# Reading a nanobody interface with interleukin-17B

The starting design is a 113-residue nanobody that lies across several strands and neighbouring loops of interleukin-17B from Acipenseroidei, the sturgeons and paddlefishes. All structures and binding outcomes here come from computational prediction, not experiment.

Target sequence: MEDYEKSINDMVMQLQNNSALSGSKCEIDLRLWMSNRRSLSPWSYRVNRDETRIPTDIPEAHCLCSGCINPFTMQEDRTMTSVPIYTKIPVKRQFCDGPKQRRRKKKCNRKYRTAMENIAIGCTCIF

Starting nanobody: QVQLQESGGGLVQPGGSLRLSCAASGTDSSFDDAGWYRQAPGKERELVASIFGNGHTNYAESVEGRFTISRDNVKNTLYLQMNSLKPEDTAMYYCRDFRTLSWGQGTQVTVSS

Computed backbone of the complex, before any changes:
């Protein structure tokens, strides 16, 4: 779990330093050797932040197009649709014990349980 | 399987508003990934708005700022709020659940003076 959390934190830092990963235009960029920008359903990465979760920050794919890029015109074609591809990742989710916590100054004894969270890892084109 | 039924269409004057609804029945659909499409006479059906599980939305440029997609997971319903309607918004509107690839039957929206 420690190596997993470090790997995720490293990816988040790369997002903050790499505009090709965080770009916002619906377009293919063939100058880049990155699959997210060479797709007809291109995506960027954004930080998914949740204070009740460990890790707090997770990189998540964000589809750049509503439709998909027509490979003949190189323009967005909304007769097709970009949709996320999800994977489930293990996280630790915060919860509070109920009324037993009333006598504490914080009102809540934070506990964590393992949960599976859907995170987008890319986008695909559907017709 | 999921069955989808749109409602809320009708005739409205330019500048008016309509709210479309799409109800899902059958299994436990959530509209986690879903969208609204429209088909004008003589044209192909095209995506107008989409909404995804993380709450992210996308809109066609022609409707951005005027249309709002939303959902209510308790009622298992997808919505499209359409404001400042224009004659070019006239079309049959369809909802789609992207996970089941199901389509609705459509609801007609007509914008004319």
């Amino acid at each position: 779990m420690e190596d997993y959390e470090k790997s995720i934190n490293d990816m988040v830092m790369q997002l903050q330093n790499n505009s090709a990963l965080s770009g916002s235009k619906c377009e293919i960029d063939l100058r880049l050797w990155m699959s997210n920008r060479r797709s007809l359903s291109p995506w960027s990465y954004r930080v998914n932040r949740d204070e009740t979760r460990i890790p707090t920050d997770i990189p998540e794919a964000h589809c750049l197009c509503s439709g998909c890029i027509n490979p003949f015109t190189m323009q967005e074609d909304r007769t097709m649709t970009s949709v996320p591809i999800y994977t489930k990742i293990p996280v630790k989710r915060q919860f509070c014990d109920g009324p037993k916590q009333r006598r504490r100054k914080k009102k809540c004894n934070r506990k964590y349980r393992t949960a599976m969270e859907n995170i987008a890892i890319g986008c695909t084109c559907i017709f | 399987q999921v069955q989808l039924q749109e409602s809320g269409g009708g005739l409205v004057q330019p500048g008016g508003s309509l709210r479309l609804s799409c109800a899902a029945s059958g299994t436990d659909s959530s509209f986690d990934d879903a969208g609204w499409y429209r088909q004008a006479p003589g044209k192909e059906r095209e995506l107008v708005a989409s909404i995804f599980g993380n709450g992210h939305t996308n809109y066609a440029e022609s409707v951005e700022g005027r249309f709002t997609i939303s959902r209510d997971n308790v009622k298992n319903t997808l919505y499209l709020q359409m404001n400042s309607l224009k004659p070019e918004d006239t079309a049959m509107y369809y909802c789609r659940d992207f996970r089941t690839l199901s389509w609705g039957q459509g609801t007609q929206v007509t914008v004319s003076s």

Numbering runs sequentially along each chain, without an antibody numbering scheme. The binder's CDR1 meets target Y86, its CDR2 lies against target H62, S66, V83 and P84, and its CDR3 reaches target T81, V83 and F127. The framework also takes part: binder Y37 hydrogen-bonds to target T81, E44 rests on target T79, and E46, L47 and A60 surround target R78, with E46 forming a salt bridge.

Each step makes replacements in the binder and is compared with the current lead, initially the starting design.

## 1. D33→M

D33, in CDR1, hydrogen-bonds to target Y86 and rests against it. When it comes to D33→M, predicted binding stays where it was, so the lead is unchanged. Methionine keeps the contact without the hydrogen bond, suggesting that nonpolar contact with the ring can stand in for it.

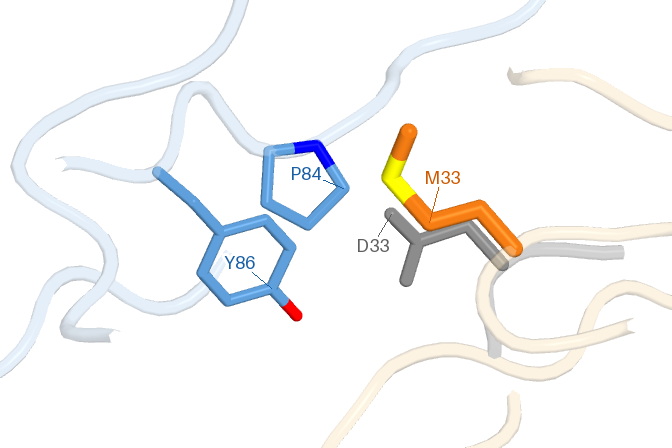
D33→M near target P84 and Y86, with the old side chain gray, the new one orange and target residues blue. In every panel, a dashed line is a polar contact in that particular model; the description keeps to bonds found in a majority of the models.

## 2. N54→Y

N54, in CDR2, only grazes target E60. Once N54→Y is introduced, the binder is predicted to be neither tighter nor weaker, and N54 stays. Tyrosine lies against target E60, H62 and P84 and hydrogen-bonds to the backbone of target C63. The cost of burying polar groups may offset these added contacts.

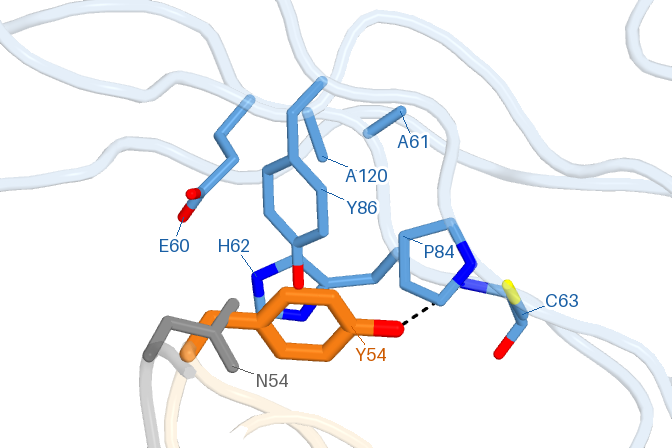
N54→Y with target E60, H62, C63 and P84.

## 3. L101→R

L101, in CDR3, brushes target I126. Following L101→R, the binder is expected to bind about as strongly as before, and leucine is retained. Arginine settles against I126, and binder Y59 gains a backbone hydrogen bond to target S66, but neither appears to add much.

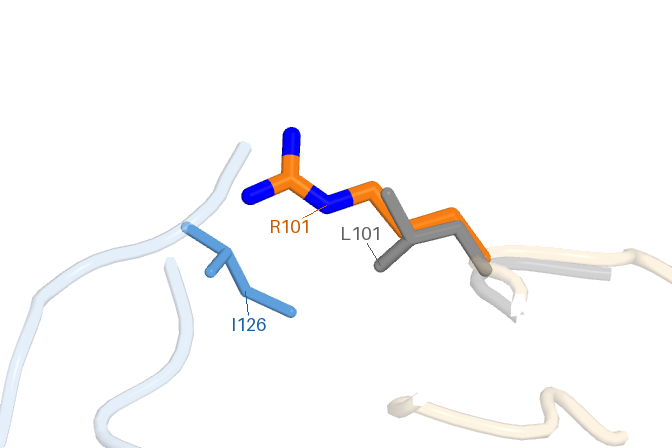
L101→R beside target I126.

## 4. D33→H/N58→K

D33 bonds to target Y86, while N58, in CDR2, rests on target S66. Predicted binding after D33→H/N58→K is far worse than that of the current lead, and the pair is dropped. The variant has no reliable modelled placement, so its contacts cannot be read. A long, charged lysine may fit poorly near S66, but histidine could equally be responsible.

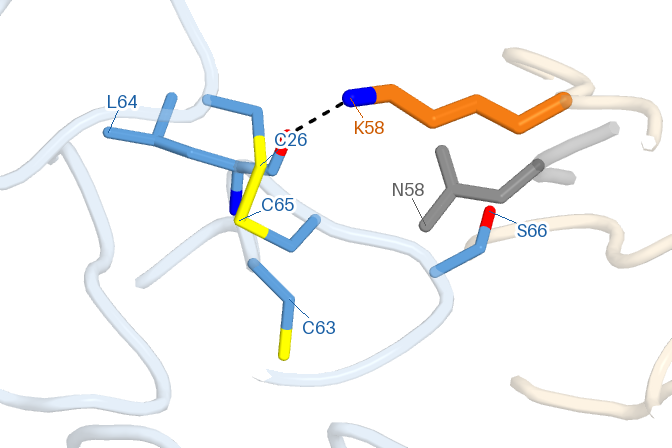
N58→K with target C63, L64, C65 and S66.

## 5. N58→I

Here N58, the neighbour of target S66, is replaced alone. With N58→I, computed binding stays about where it was, and the lead stands. Isoleucine touches target C63, C65 and S66, as suits a nonpolar side chain beside cysteines, while binder F52 loses contact with target V83. The gain and loss may cancel.

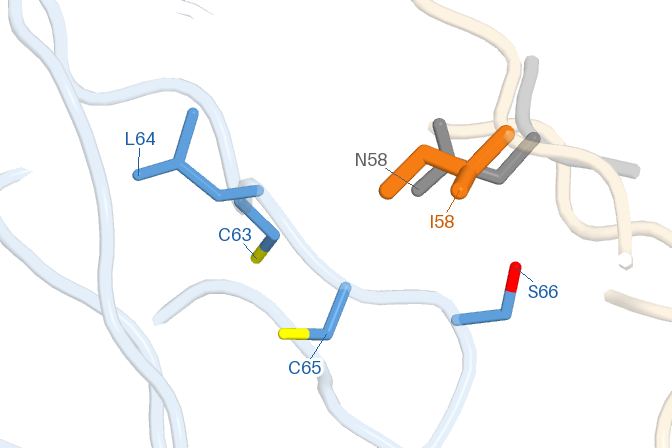
N58→I among target C63, L64, C65 and S66.

## 6. R96→T/F98→R

In CDR3, R96 hydrogen-bonds to the backbone of target F127, and F98 covers target T81 and V83. Once R96→T/F98→R is introduced, the binder is predicted to be much weaker, so both are discarded. No dependable bound arrangement emerges. Threonine is probably too short to reach F127, and arginine brings charge to a largely nonpolar patch, but their effects cannot be separated here.

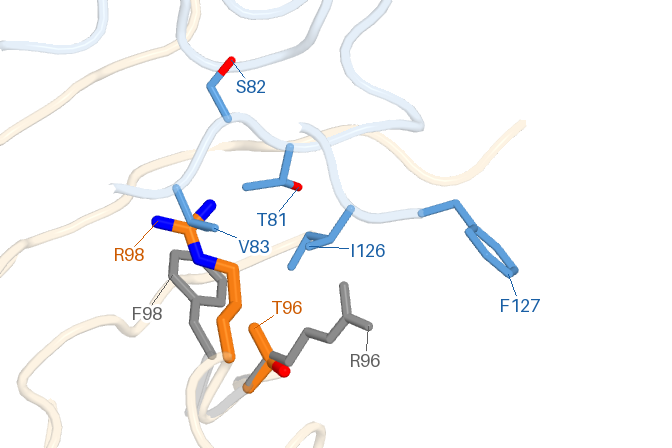
R96→T/F98→R laid onto the earlier design's pose, with target T81, V83, I126 and F127.

## 7. G53→L

G53, in CDR2, makes only glancing contact with target Y86. Following G53→L, the binder is predicted to bind more strongly, and this variant becomes the current lead.

Leucine nestles against target Y86 and N118, and its backbone hydrogen-bonds to Y86. Binder N58 also gains a hydrogen bond to the backbone of target C65, and binder Y59 a backbone hydrogen bond to target S66. Leucine probably fills space that glycine left empty beside the aromatic ring, and may steady the loop.

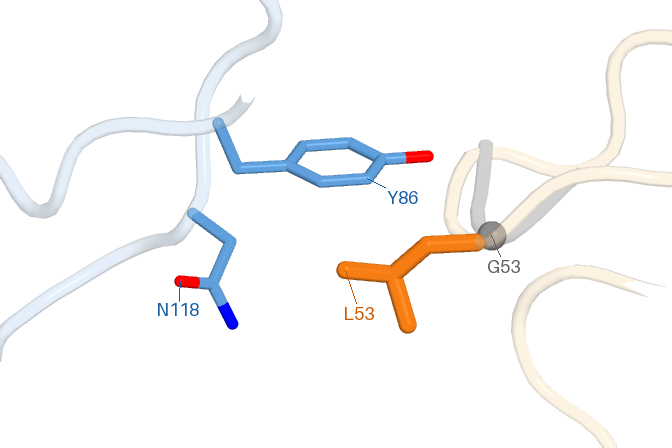
G53→L with target Y86 and N118.

## 8. H56→Q/Y59→G

In the current lead's CDR2, H56 touches and hydrogen-bonds to target H62, and the backbone of Y59 bonds to target S66. Modelled binding after H56→Q/Y59→G is better than that of the current lead, so both are carried forward alongside L53.

Q56 and G59 make the same contacts as their predecessors, which leaves the gain unexplained. Glutamine may meet H62 at a better angle, or glycine may let the backbone relax, but neither can be credited alone.

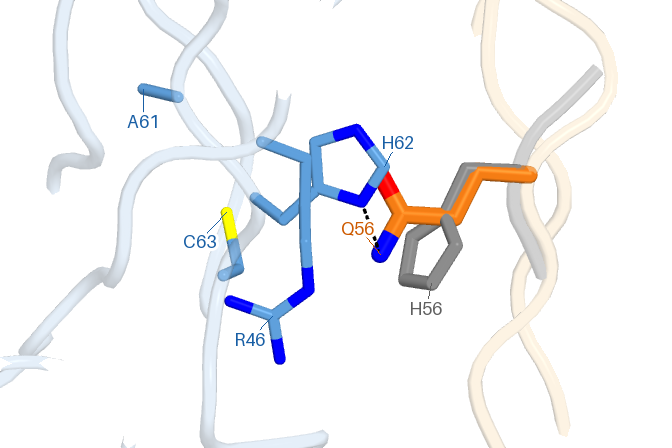
H56→Q with target R46, A61, H62 and C63.

## 9. L101→K

L101 still sits at the fringe of target I126. When it comes to L101→K, predicted binding is essentially unchanged, and the lead is kept. Lysine makes no lasting contact with the target, suggesting that leucine's light touch contributes little.

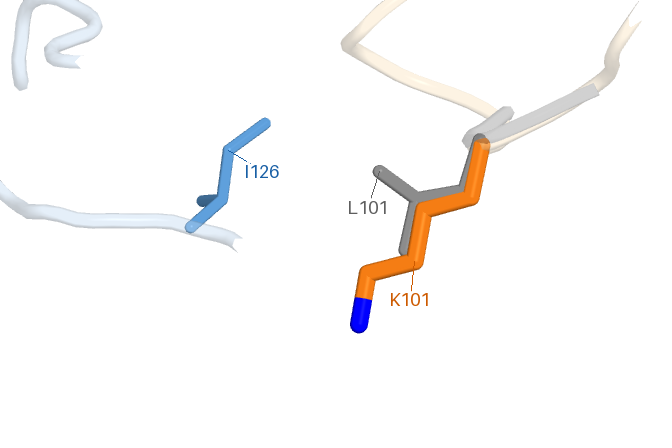
L101→K near target I126.

## 10. R96→F

R96 donates a hydrogen bond to the backbone of F127, the last residue of the target chain. Once R96→F is introduced, the binder is expected to be much weaker, and arginine stays.

Phenylalanine finds no stable partner, and binder N58 loses a hydrogen bond that it makes in the lead to the backbone of target C63. This single replacement points to a need for arginine's reach and hydrogen-bonding ability. Its positive charge may also suit the chain's terminal carboxylate.

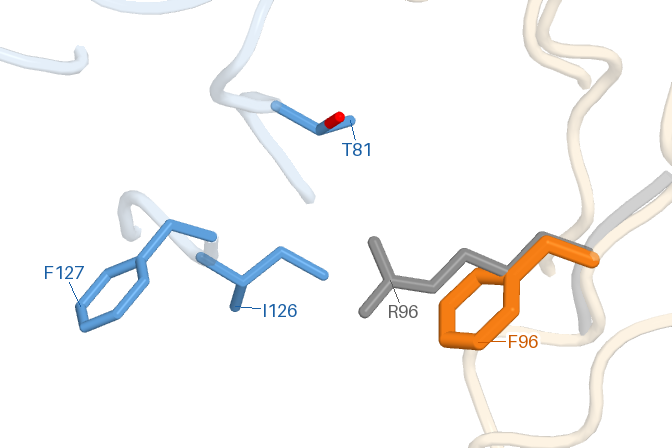
R96→F with target T81, I126 and F127.

## 11. S50→T

S50, in CDR2, lightly touches target T81. Following S50→T, the binder is predicted to bind more weakly, so serine remains. Threonine touches T81 just as lightly, but binder N58 loses its hydrogen bonds to the backbone of target C63 and C65. The added methyl group may nudge CDR2 out of position, though the lost bonds could be a symptom more than a cause.

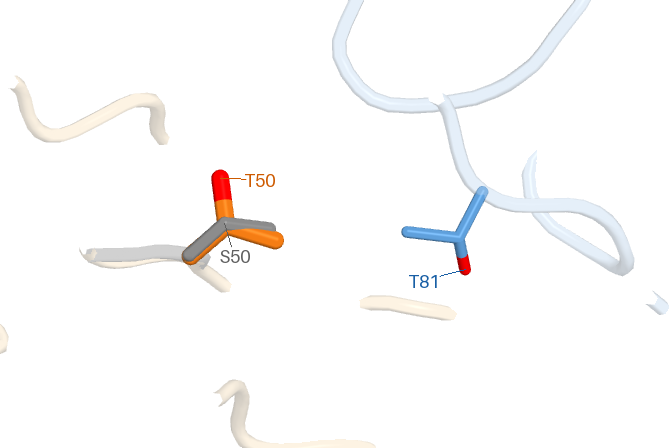
S50→T beside target T81.

## 12. D32→L/N54→D

D32, in CDR1, has no persistent target contact, while N54 in the current lead touches and hydrogen-bonds to target E60. Computed binding after D32→L/N54→D is worse than that of the current lead, and neither is kept.

L32 also stays clear of the target, whereas D54 puts a negative charge close to E60. Trading a hydrogen bond for repulsion is a plausible cause, although an indirect effect of L32 cannot be excluded.

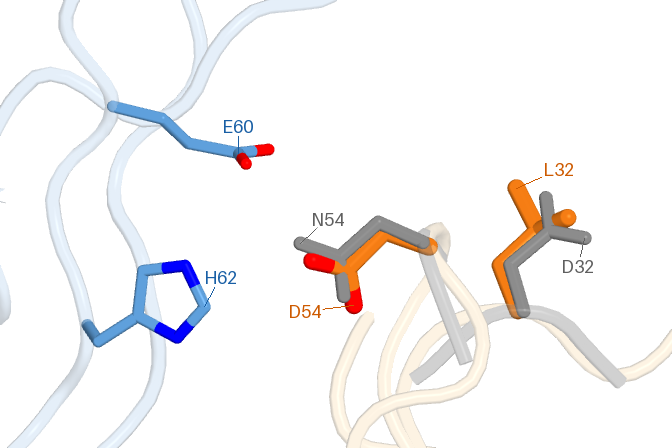
D32→L/N54→D with target E60 and H62.

## 13. L101→N

L101, with its marginal contact to target I126, now gives way to a small polar residue. With L101→N, predicted binding stays where it was, as does the lead. Asparagine does not consistently reach the target, which fits a position at the edge of the interface.

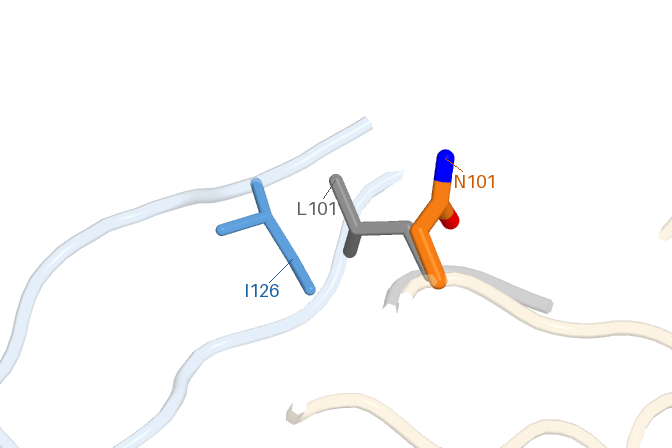
L101→N near target I126.

## 14. R96→Y/F98→M

R96 bonds to the backbone of target F127, and F98 in the current lead spans target T81, V83 and I126. Once R96→Y/F98→M is introduced, the binder is modelled as weaker, and the pair is set aside.

Tyrosine makes no sustained contact despite its hydroxyl, and methionine keeps V83 and I126 but loses T81. Given step 10, losing arginine could account for the decline, so methionine's own effect is uncertain.

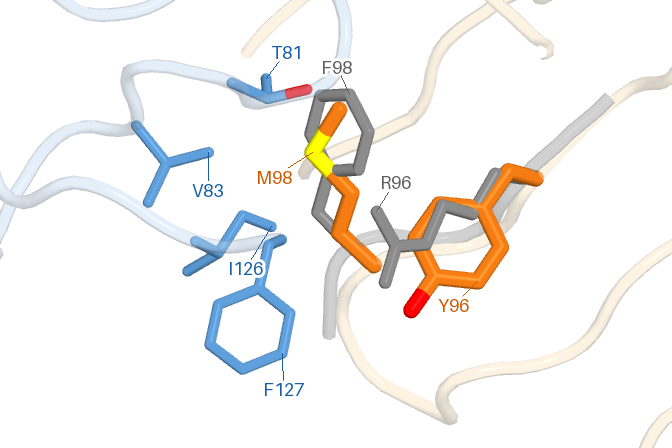
R96→Y/F98→M with target T81, V83, I126 and F127.

## 15. N58→V

N58 rests on target S66 and hydrogen-bonds to the backbone of target C63 and C65. Following N58→V, the binder is expected to bind about as strongly as before, and asparagine is retained.

Valine keeps only the S66 contact. Binder Q56 and G59 lose their hydrogen bonds to target H62 and S66, while binder F52 gains contact with target C63. As with isoleucine, nonpolar contact may compensate. The bonds of N58 thus look dispensable, and their loss alone is unlikely to explain step 11.

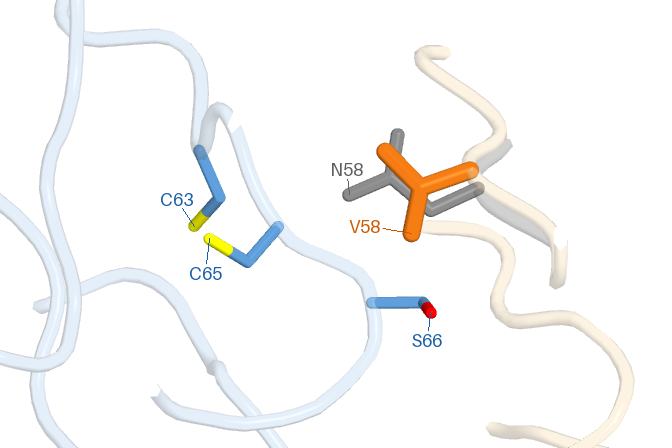
N58→V with target C63, C65 and S66.

## 16. L101→V

L101, skimming target I126, is exchanged for a shorter nonpolar residue. Predicted binding after L101→V is on par with that of the current lead, which stays in place. Valine has no regular target contact. Charged, polar and nonpolar residues have all fared alike here, so this position seems to matter little.

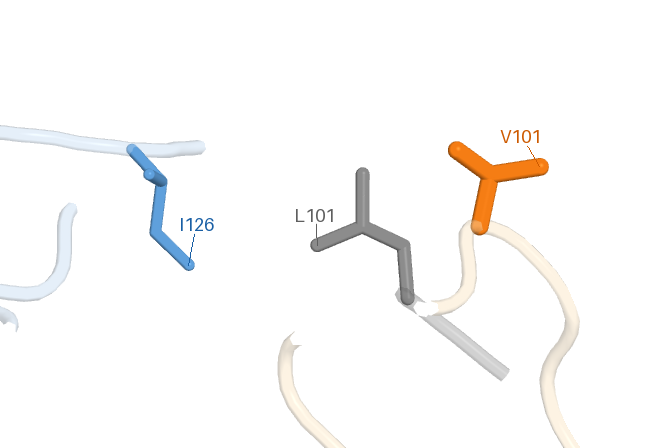
L101→V near target I126.

## 17. F52→P/L53→V

F52 lies over target V83 and P84, while L53 contacts target Y86 and N118 and bonds to Y86 through its backbone. When it comes to F52→P/L53→V, predicted binding gets far worse, and both are rejected.

Proline merely grazes Y86, and valine keeps only its contact with that residue. Further away, binder E46 loses its salt bridge and L47 a backbone hydrogen bond to target R78, while binder N54 loses its bond to target E60. Smaller side chains and a constrained backbone probably shift the whole binder, though the blame cannot be divided between the replacements.

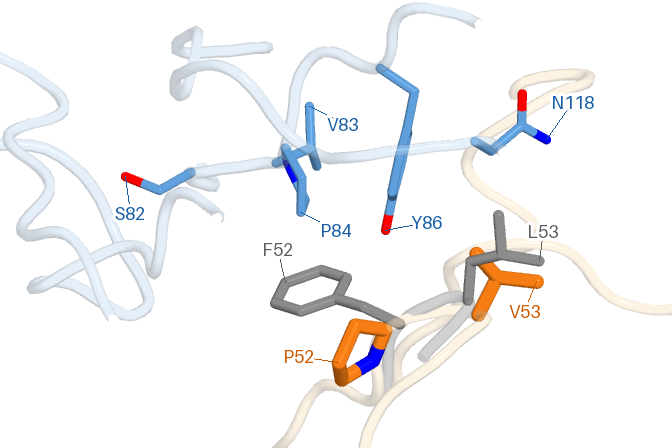
F52→P/L53→V with target V83, P84, Y86 and N118.

## 18. F98→W

F98 sits against target T81, V83 and I126. Once F98→W is introduced, the binder is predicted to be much weaker, so phenylalanine stays. Tryptophan touches the same residues, so the contacts do not explain the drop. Its larger ring may be too bulky for this patch.

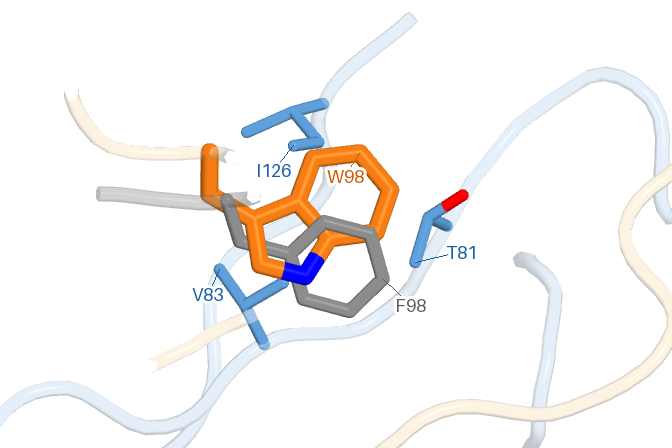
F98→W with target T81, V83 and I126.

## What this target wants from a binder

The best design overall comes from step 8 and carries G53→L/H56→Q/Y59→G. It is predicted to bind far better than the starting design, with moderate confidence in the modelled interface.

Final nanobody: QVQLQESGGGLVQPGGSLRLSCAASGTDSSFDDAGWYRQAPGKERELVASIFLNGQTNGAESVEGRFTISRDNVKNTLYLQMNSLKPEDTAMYYCRDFRTLSWGQGTQVTVSS

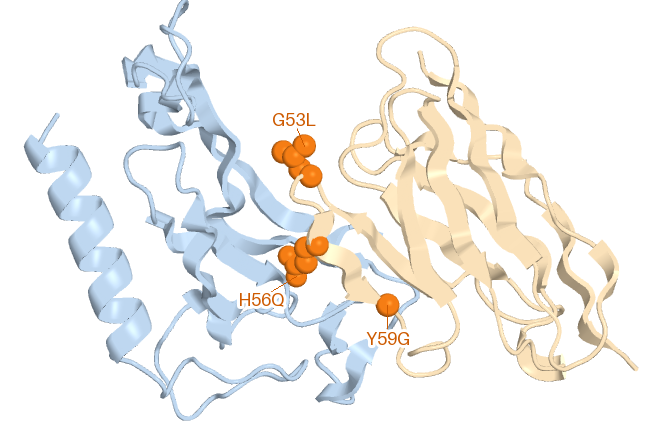
The final complex, with the target pale blue, the binder pale orange and side chains that differ from the start as orange spheres.

In CDR3, the predictions favor arginine at binder position 96 to reach the backbone of target F127, and phenylalanine at 98 to cover target T81, V83 and I126. In CDR2, they favor leucine at 53 against target Y86 and N118, beside F52 over target V83 and P84. They also favor a small serine at 50, an uncharged residue at 54 facing target E60, and Q56 and G59 as a pair. The framework contacts with target R78, T79 and T81 are present in both the starting and final designs, but those binder positions are never varied.

Binder position 101 accepts varied chemistry, 33 accepts methionine, and 58 accepts isoleucine or valine, all without predicted gain. The predictions argue against aromatic residues at 96, tryptophan at 98 and threonine at 50. With less certainty, because the evidence comes from paired replacements, they also discourage negative charge at 54, positive charge at 58 or 98, and shrinking 52 and 53 together.